# Editing a minibinder against a Novosphingobium tetratricopeptide repeat protein

Our target is a tetratricopeptide repeat protein from an unclassified Novosphingobium.

Target sequence: MNPIEFDQGEDGWRHLASNEGCEREAAELIQKYVQYNENQLDEDIRPLLRWHRGQLLALSGNYAQAIPEMTASKKRASADIDGWNLYVEGTIAFLENDRAALDRAAFDLKALKRPPGYPGGDVDWPPNLSILGMLGKCFGSPYKKAYGGGC

Starting binder sequence: MRESFEEVVREVERAIEAGDLRELERLALILIYREDALEIYREAREKFAGSPERQKLVDRLARIVFSDGRSI

Here is the predicted structure of the unmutated complex.
């Protein structure tokens, strides 16, 4: 299975994760996929696979393992044009029960200037700001409830 | 996948010119992972600026690349 089919397709890890309670198993599937395909993975897809594994671990309640995966998803500053690193930092702050760091990340993300030519219309600016807002609103709840907005 | 910038730009433009939605969505998924995705998107937006029907395809590309495809 090519990496794009694995990460985005219905036959990859998303199929397993669609079953309630299978988040840990889906995270293991990503880890095995990365290990098996170590020499063939594009360096651009690795950070997003690490992010998705981190999210699955957080959804399963395993914050200690999630945080290193989420940290590994960060982009170089020159590649981070829409606040991805701030979204990651805010999410990690939530998992670490650090309200001040979460609020700081959300504030900085909200203040981020839109790059010239960045898509308008039904593409939100900045992306993921609403997610950090929901984590703030649900602060103190498990990530599983806060990410889904059901706190 | 390590297609060159020029190859991907050409493929995106061809898919939009043909109205090939399946191919465009395949290319959009590739763009989720590329650091030059914004530049590729800008090329497509500029090329089809005068075509409202083509702009809908450019907007669909952008939604996949910069919103839907990055979500869990």
């Amino acid at each position: 299975m090519n990496p794009i089919e694995f990460d985005q397709g219905e036959d990859g890890w998303r199929h397993l994760a669609s079953n309630e309670g299978c988040e840990r198993e889906a995270a293991e599937l990503i880890q095995k996929y990365v290990q098996y395909n170590e020499n063939q993975l594009d360096e651009d897809i690795r950070p997003l696979l690490r992010w998705h594994r981190g999210q699955l671990l957080a959804l399963s309640g395993n914050y200690a393992q999630a945080i290193p995966e989420m940290t590994a998803s960060k982009k170089r500053a020159s590649a981070d044009i829409d606040g991805w690193n701030l979204y990651v930092e805010g999410t990690i702050a939530f998992l670490e029960n650090d309200r001040a760091a979460l609020d700081r990340a959300a504030f900085d993300l909200k203040a981020l200037k839109r790059p010239p030519g960045y898509p308008g219309g039904d593409v939100d600016w900045p992306p993921n700001l609403s997610i950090l807002g929901m984590l703030g609103k649900c602060f103190g709840s498990p990530y599983k409830k806060a990410y889904g907005g059901g706190c | 996948m390590r297609e060159s910038f020029e190859e991907v730009v050409r493929e995106v433009e061809r898919a939009i010119e043909a109205g090939d939605l399946r191919e465009l969505e395949r290319l959009a998924l590739i763009l989720i992972y590329r650091e030059d995705a914004l530049e590729i998107y800008r090329e497509a937006r500029e090329k089809f600026a005068g075509s409202p029907e083509r702009q809908k395809l450019v907007d669909r590309l952008a939604r996949i690349v910069f919103s839907d495809g990055r979500s869990i």

Every structure and every effect on binding here comes from a prediction, so take each as a presumably sensible guess that has not been measured.

## Design 1: R34Q and Y41L

We begin with R34Q and Y41L in the binder, and the calculation strongly disfavors the pair. In the parent, meaning our best design so far, loop residue R34 only grazes the target's D44, while Y41 in helix 3 rests on the target's P119. After the edits, no reliable binding pose emerges. Aromatic rings sit well against proline, so losing the tyrosine is a plausible cause, though we cannot separate the edits.

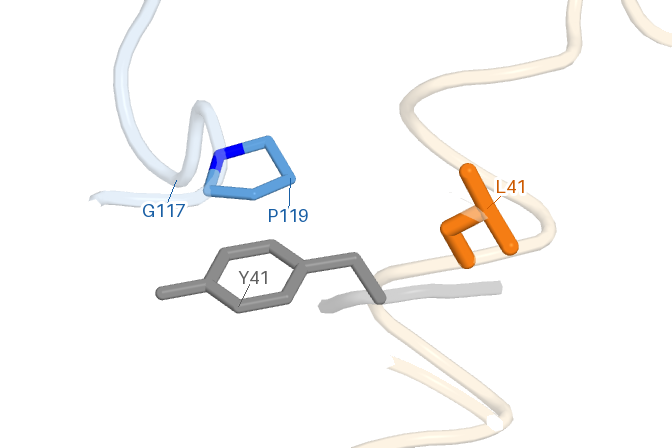
Y41L near the target's G117 and P119, with the old side chain in gray, the new one in orange and target residues in blue. Only one of the repeated predictions is pictured each time, with dashes for its possible hydrogen bonds; the text counts only contacts that most of the models share.

## Design 2: L29I and I30V

With L29I and I30V, both in helix 2, the computed outcome is essentially unchanged. I29 keeps leucine's contacts with the target's I4 and Q8 and adds I45. The shorter V30 leaves the target's I4 and just brushes D44, while the binder's Y33 picks up the target's S73. These small trades may cancel, and we keep the parent.

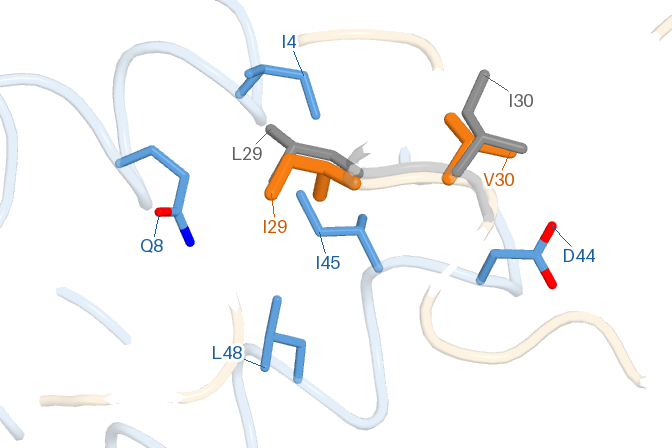
L29I and I30V among the target's I4, Q8, D44 and I45, with the old binder overlaid on the new pose.

## Design 3: Y41F and I72V

Y41F with I72V is computed to be highly unfavorable. The edits look gentle: one removes a hydroxyl from the ring on the target's P119, and the other trims the binder's last residue, which nestles among the target's W13, Q55, L56 and Y147. Yet the complex can no longer be placed with confidence. Either site may need a close fit.

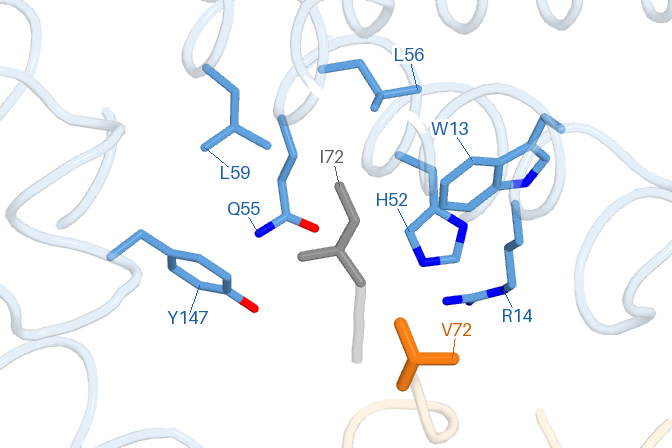
I72V, overlaid on the parent's pose, among the target's W13, Q55, L56 and Y147.

## Design 4: Y33R and S67L

Next come Y33R and S67L, which the calculation disfavors. Loop residue Y33 lies against the target's I4, D44, I45 and L48 and hydrogen bonds to D7 and Q8. In a shifted pose, arginine instead runs along the target's D44, P47 and K75 and bonds to the backbone of K74. L67 hardly reaches the target's Q8, where serine had no stable contact. Losing a ring from a partly hydrophobic patch may be the cost.

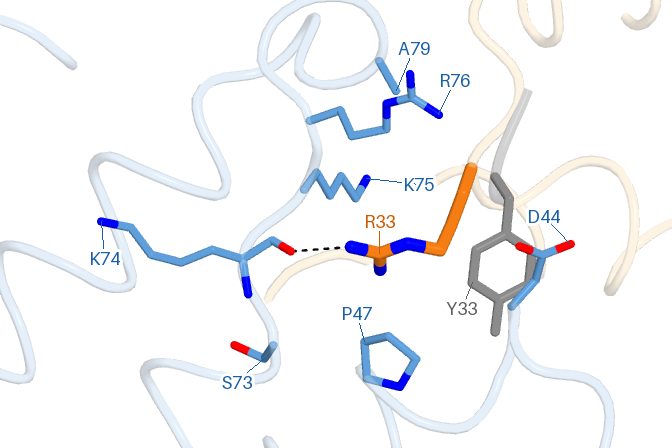
Y33R beside the target's D44, P47, K74 and K75, with the old binder overlaid on the new pose.

## Design 5: I32K and Y33N

The calculation strongly disfavors I32K with Y33N. In the parent, I32 in helix 2 leans on the target's Q8, and Y33 covers the neighboring patch around I4 and L48. With a charged and a small polar side chain in their place, we get no dependable pose, perhaps because too much nonpolar surface goes at once.

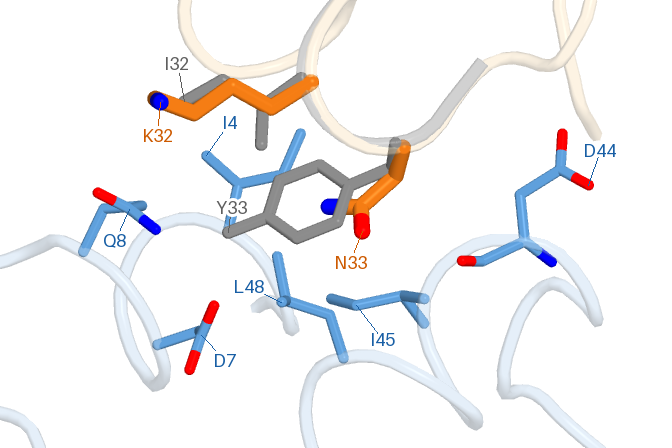
I32K and Y33N, overlaid on the parent's pose, near the target's I4, D7, Q8 and L48.

## Design 6: I32M

On its own, I32M is computed to be unfavorable. Methionine touches the target's L48, where isoleucine touched Q8. Elsewhere, the binder's I72 gains a backbone hydrogen bond to the target's Y147, and its R42 loses one to P116. Being hydrophobic seems insufficient at position 32; isoleucine's compact, branched shape may matter too.

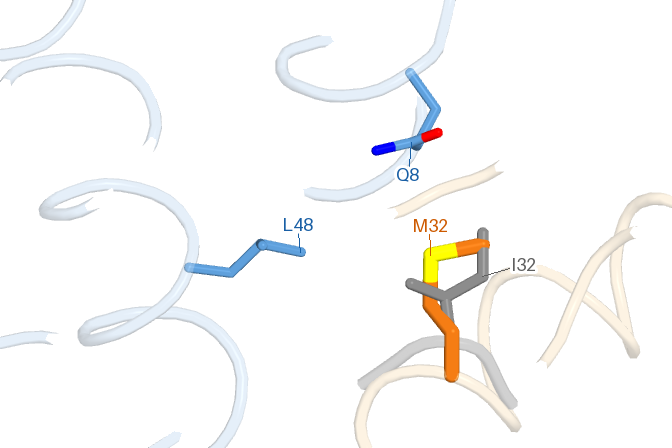
I32M beside the target's Q8 and L48.

## Design 7: I32A and Y41F

Now take I32A and Y41F, a combination strongly disfavored by the calculation. Alanine removes most of the side chain that met the target's Q8, phenylalanine alters the ring over P119, and the predicted pose becomes unreliable. Every edit at binder position 41 so far has had this result, but always with a partner.

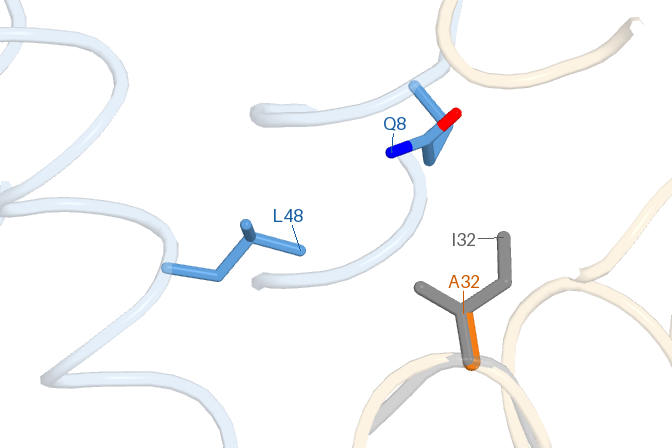
I32A, overlaid on the parent's pose, near the target's Q8 and L48.

## Design 8: R34M and Y41R

R34M plus Y41R is computed to be very unfavorable. Again there is no trustworthy pose to inspect. Since R34 scarcely meets the target's D44, suspicion falls more naturally on position 41, where a flexible, charged chain replaces the flat ring on the target's P119. That remains an inference.

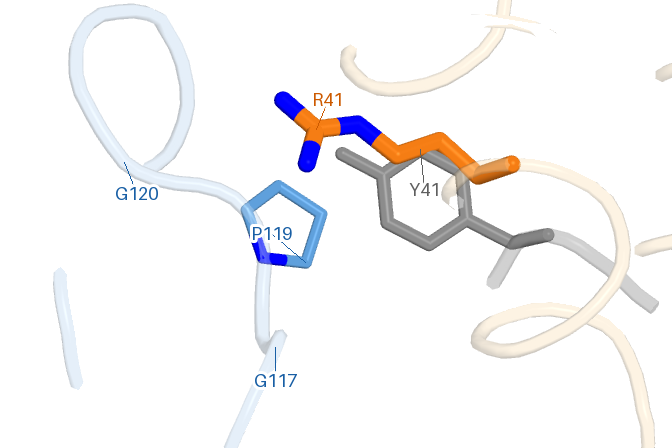
Y41R near the target's G117, P119 and G120.

## Design 9: R42V

R42V, in helix 3, is favored by the calculation. Arginine donated a hydrogen bond to the backbone of the target's P116; valine gives that up and sits against G117. Glycine leaves the target's backbone exposed, which may suit a short nonpolar neighbor. The binder's Y33 also gains packing and a hydrogen bond at the target's S73, and R70 meets L48, although the S73 contacts brought no net benefit in design 2. We carry R42V forward in the new parent.

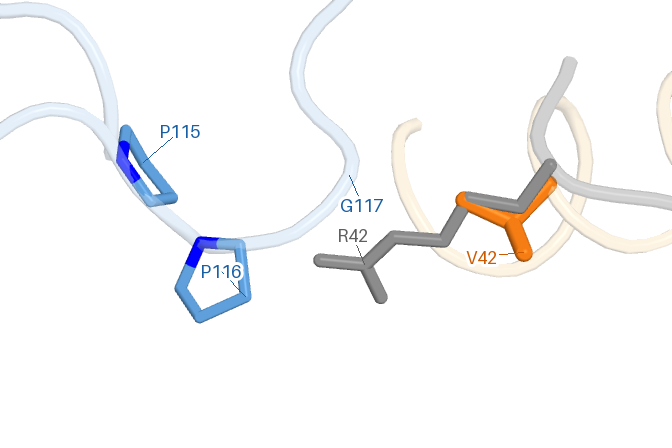
R42V beside the target's P115, P116 and G117.

## Design 10: Y41L and I72L

For Y41L with I72L, the computed effect is strongly unfavorable. One edit takes the ring off the target's P119, and the other moves a branch point within the pocket formed by W13, Q55, L56 and Y147. No convincing pose remains. As in design 3, we cannot tell which position is responsible.

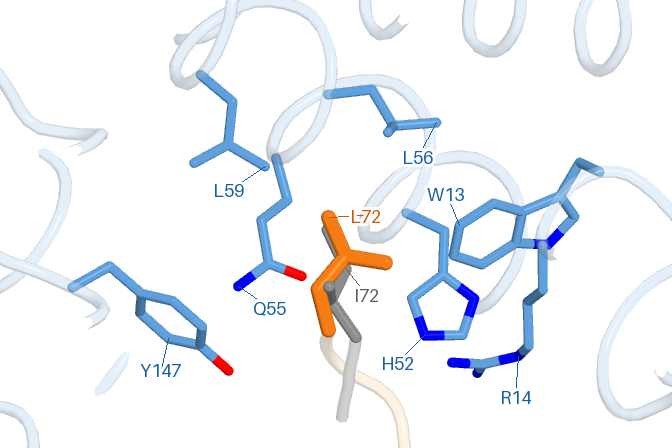
I72L among the target's W13, Q55, L56 and Y147.

## Design 11: R70H

The calculation disfavors R70H, in the binder's tail. Histidine preserves packing with the target's L48 and W84 and backbone hydrogen bonds to W51 and H52. It gives up arginine's salt bridge with the target's D82, along with a potentially repulsive approach to K75. Contacts also shuffle elsewhere, but a reasonable reading is that a long, positive side chain earns its place by reaching D82.

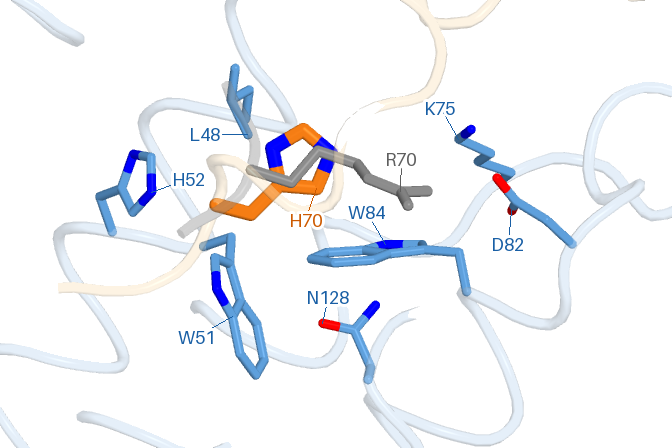
R70H among the target's L48, W51, H52, K75, D82 and W84.

## Design 12: I30L and S71Q

Together, I30L and S71Q are computed to be favorable. In this parent, I30 only skims the target's D42, D44 and I45, whereas leucine settles against D42. In the tail, Q71 makes the same backbone hydrogen bonds to the target's R14 and H52 that serine did, and the binder's R70 leaves the target's L48. Closer packing at position 30 may help, but neither edit is tested alone. Both go into the parent.

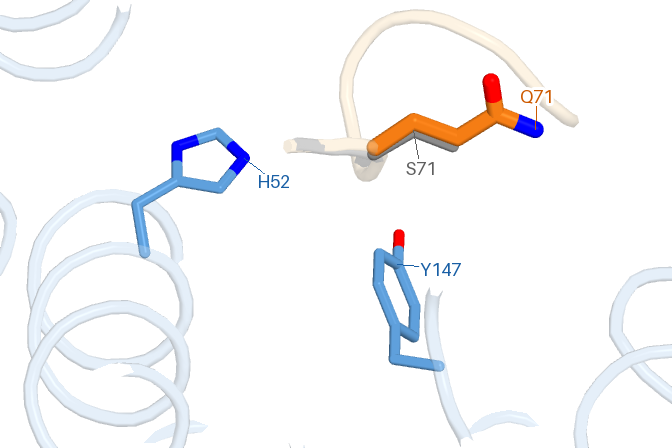
S71Q near the target's H52 and Y147.

## Design 13: E35K and R63E

Two charge reversals, E35K and R63E, are disfavored by the calculation. Loop residue E35 hydrogen bonds to the target's S78 and lies against S78 and A79; lysine keeps only A79. In helix 4, R63 forms a salt bridge with the target's D122, and glutamate puts a negative charge beside that aspartate instead. Both changes could plausibly contribute.

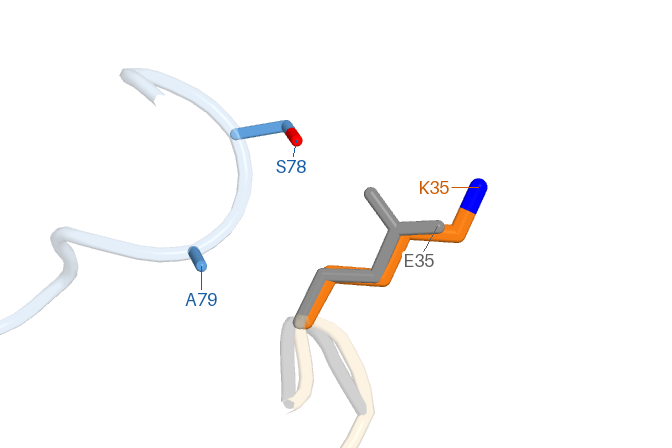
E35K beside the target's S78 and A79.

## Design 14: R2Y and R70D

R2Y with R70D is computed to be strongly unfavorable. Near the binder's N terminus, R2 pairs with the target's E43, while tyrosine finds no lasting partner. Aspartate at position 70 loses the target's D82, W84 and W51 and only grazes H52 and N128. Several contacts around the binder's helix 2 also disappear. Removing positive charges that face target carboxylates is a likely explanation.

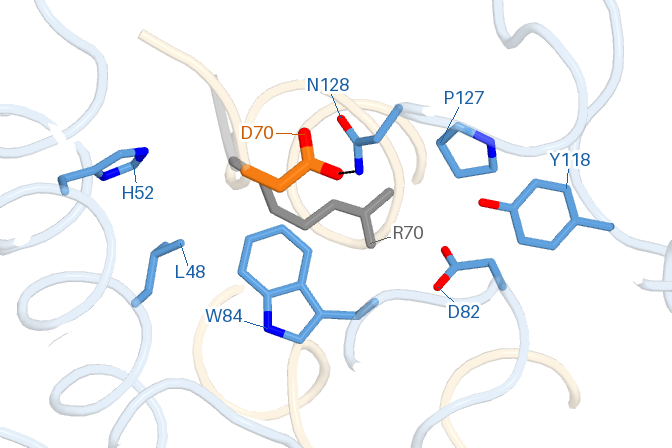
R70D near the target's H52, D82, W84 and N128.

## Design 15: E25K and L29P

The calculation favors E25K with L29P, both in helix 2. Position 25 is only marginally in touch with the target's I4, before and after. Proline keeps the target's I4 and Q8 but drops I45. The binder's L30 moves from the target's D42 to I4, while R26 leaves I4 and R22 loses a salt bridge with the target's E5. Proline usually strains a helix, and these contacts do not explain the gain. Both edits join the parent.

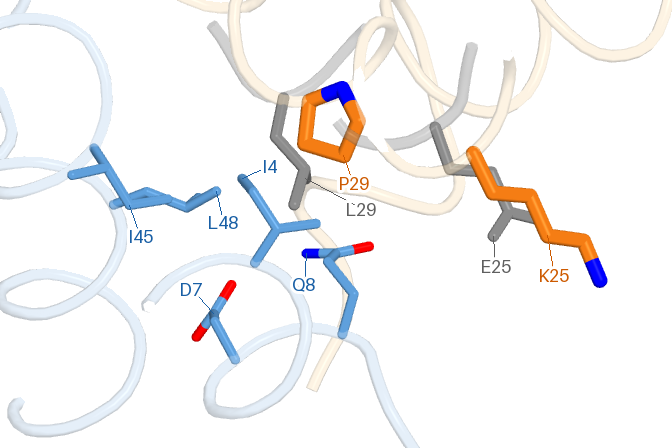
E25K and L29P near the target's I4, Q8 and I45.

## Design 16: Y41F and F66E

Y41F with F66E comes out as highly unfavorable in the calculation. The parent presents both rings to the same target loop, with Y41 on P119 and F66, from helix 4, on Y118 and P119. The edited binder has no well-defined pose. A carboxylate is a poor match for that nonpolar surface, though Y41F could also be responsible.

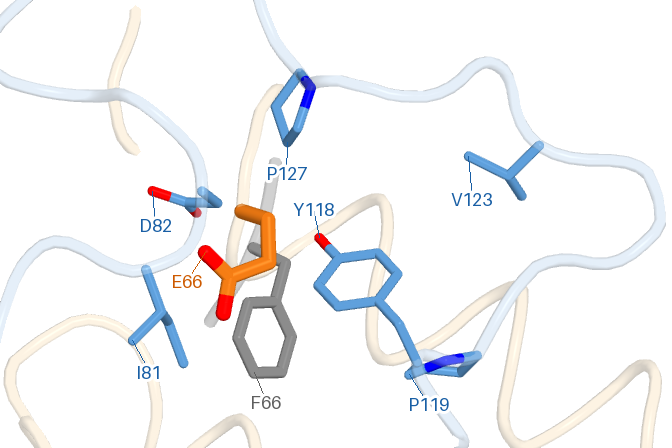
F66E near the target's I81, Y118, P119 and V123.

## Design 17: R45Y

R45Y is computed to be roughly neutral. From helix 3, arginine hydrogen bonds to the backbone of the target's G117, and tyrosine makes no persistent contact. That bond therefore appears dispensable. The parent stays as it is.

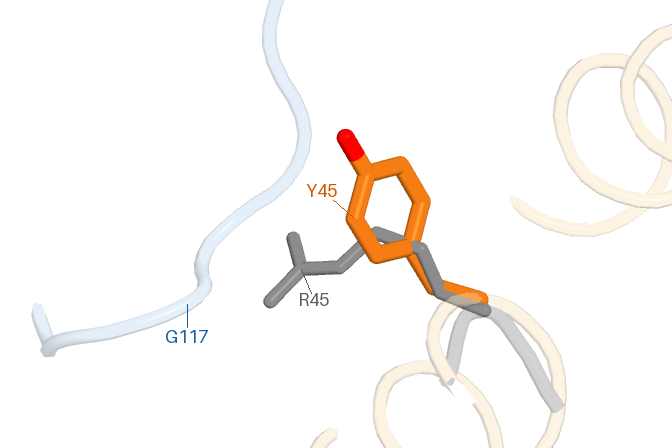
R45Y near the target's G117.

## Design 18: R2K and F66L

The pair R2K and F66L is strongly disfavored by the calculation. R2 forms salt bridges with the target's E43 and D44, whereas lysine ends up near the positive R76. L66 still meets the target's Y118 and P119 and adds V123, but the binder's R63 loses its packing on D122, and Q71 its backbone bond to H52. Preserving charge and hydrophobicity is apparently not enough for at least one of these positions.

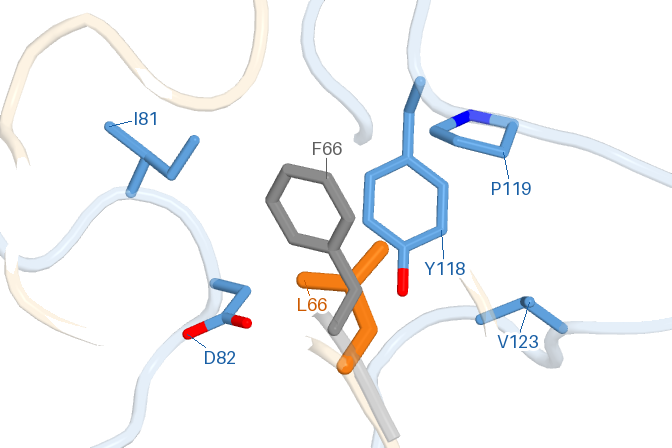
F66L near the target's Y118, P119 and V123.

## Design 19: P29T

With P29T, the calculation sees little difference. Threonine lies against the target's I4 and Q8 just as proline does. The binder's M1 gains backbone hydrogen bonds to the target's D42 and D44, and R22 recovers its salt bridge with E5, without a net benefit. Proline itself thus seems unnecessary here, but we keep the parent.

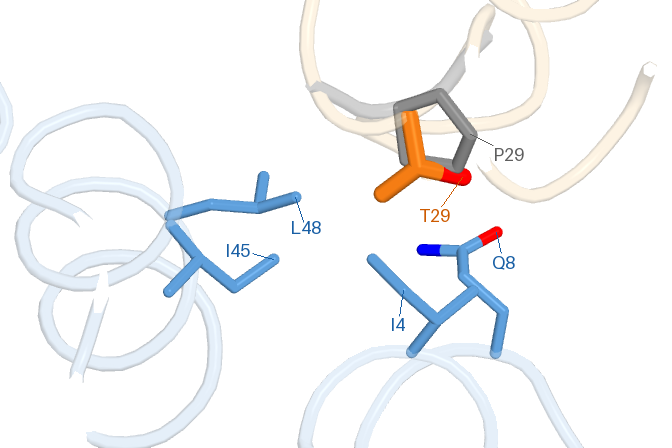
P29T near the target's I4 and Q8.

## What this target asks of a binder

The best design overall is design 15, carrying E25K, L29P, I30L, R42V and S71Q. It has a confidently predicted interface and is strongly favored by the calculation over the start.

Final binder sequence: MRESFEEVVREVERAIEAGDLRELKRLAPLLIYREDALEIYVEAREKFAGSPERQKLVDRLARIVFSDGRQI

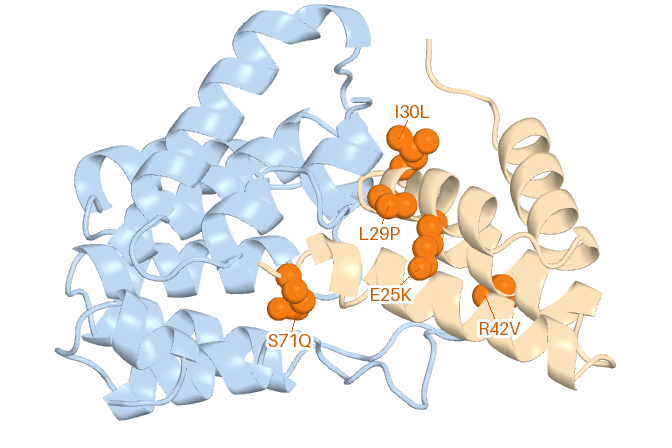
The whole final complex, with the target in pale blue, the binder in pale orange and the side chains that differ from the start as orange spheres.

So what do the predictions favor? At the target's loop from G117 to P119, they favor valine over arginine at binder position 42, with the rings of Y41 and F66 against P119. In the binder's tail, they favor R70 reaching the target's D82, and I72 filling the pocket by W13, L56 and Y147. The binder's I32 is preferred to methionine, and Y33 finishes against the target's P47, L48, S73 and K75.

Around these, the favored designs keep R2 facing the target's E43 and D44, R63 by D122, and E35 by R76 and S78. The evidence for those charges, and for Y33, Y41, F66 and I72, comes only from paired edits. There is more freedom at binder position 45, and at 29, where several side chains can cover the target's I4 and Q8.

The predictions argue against removing the aromatic rings, reversing the charges, or assuming that a conservative swap is safe. Above all, they favor leaving Y41 in place, since every design that edits it loses a reliable pose.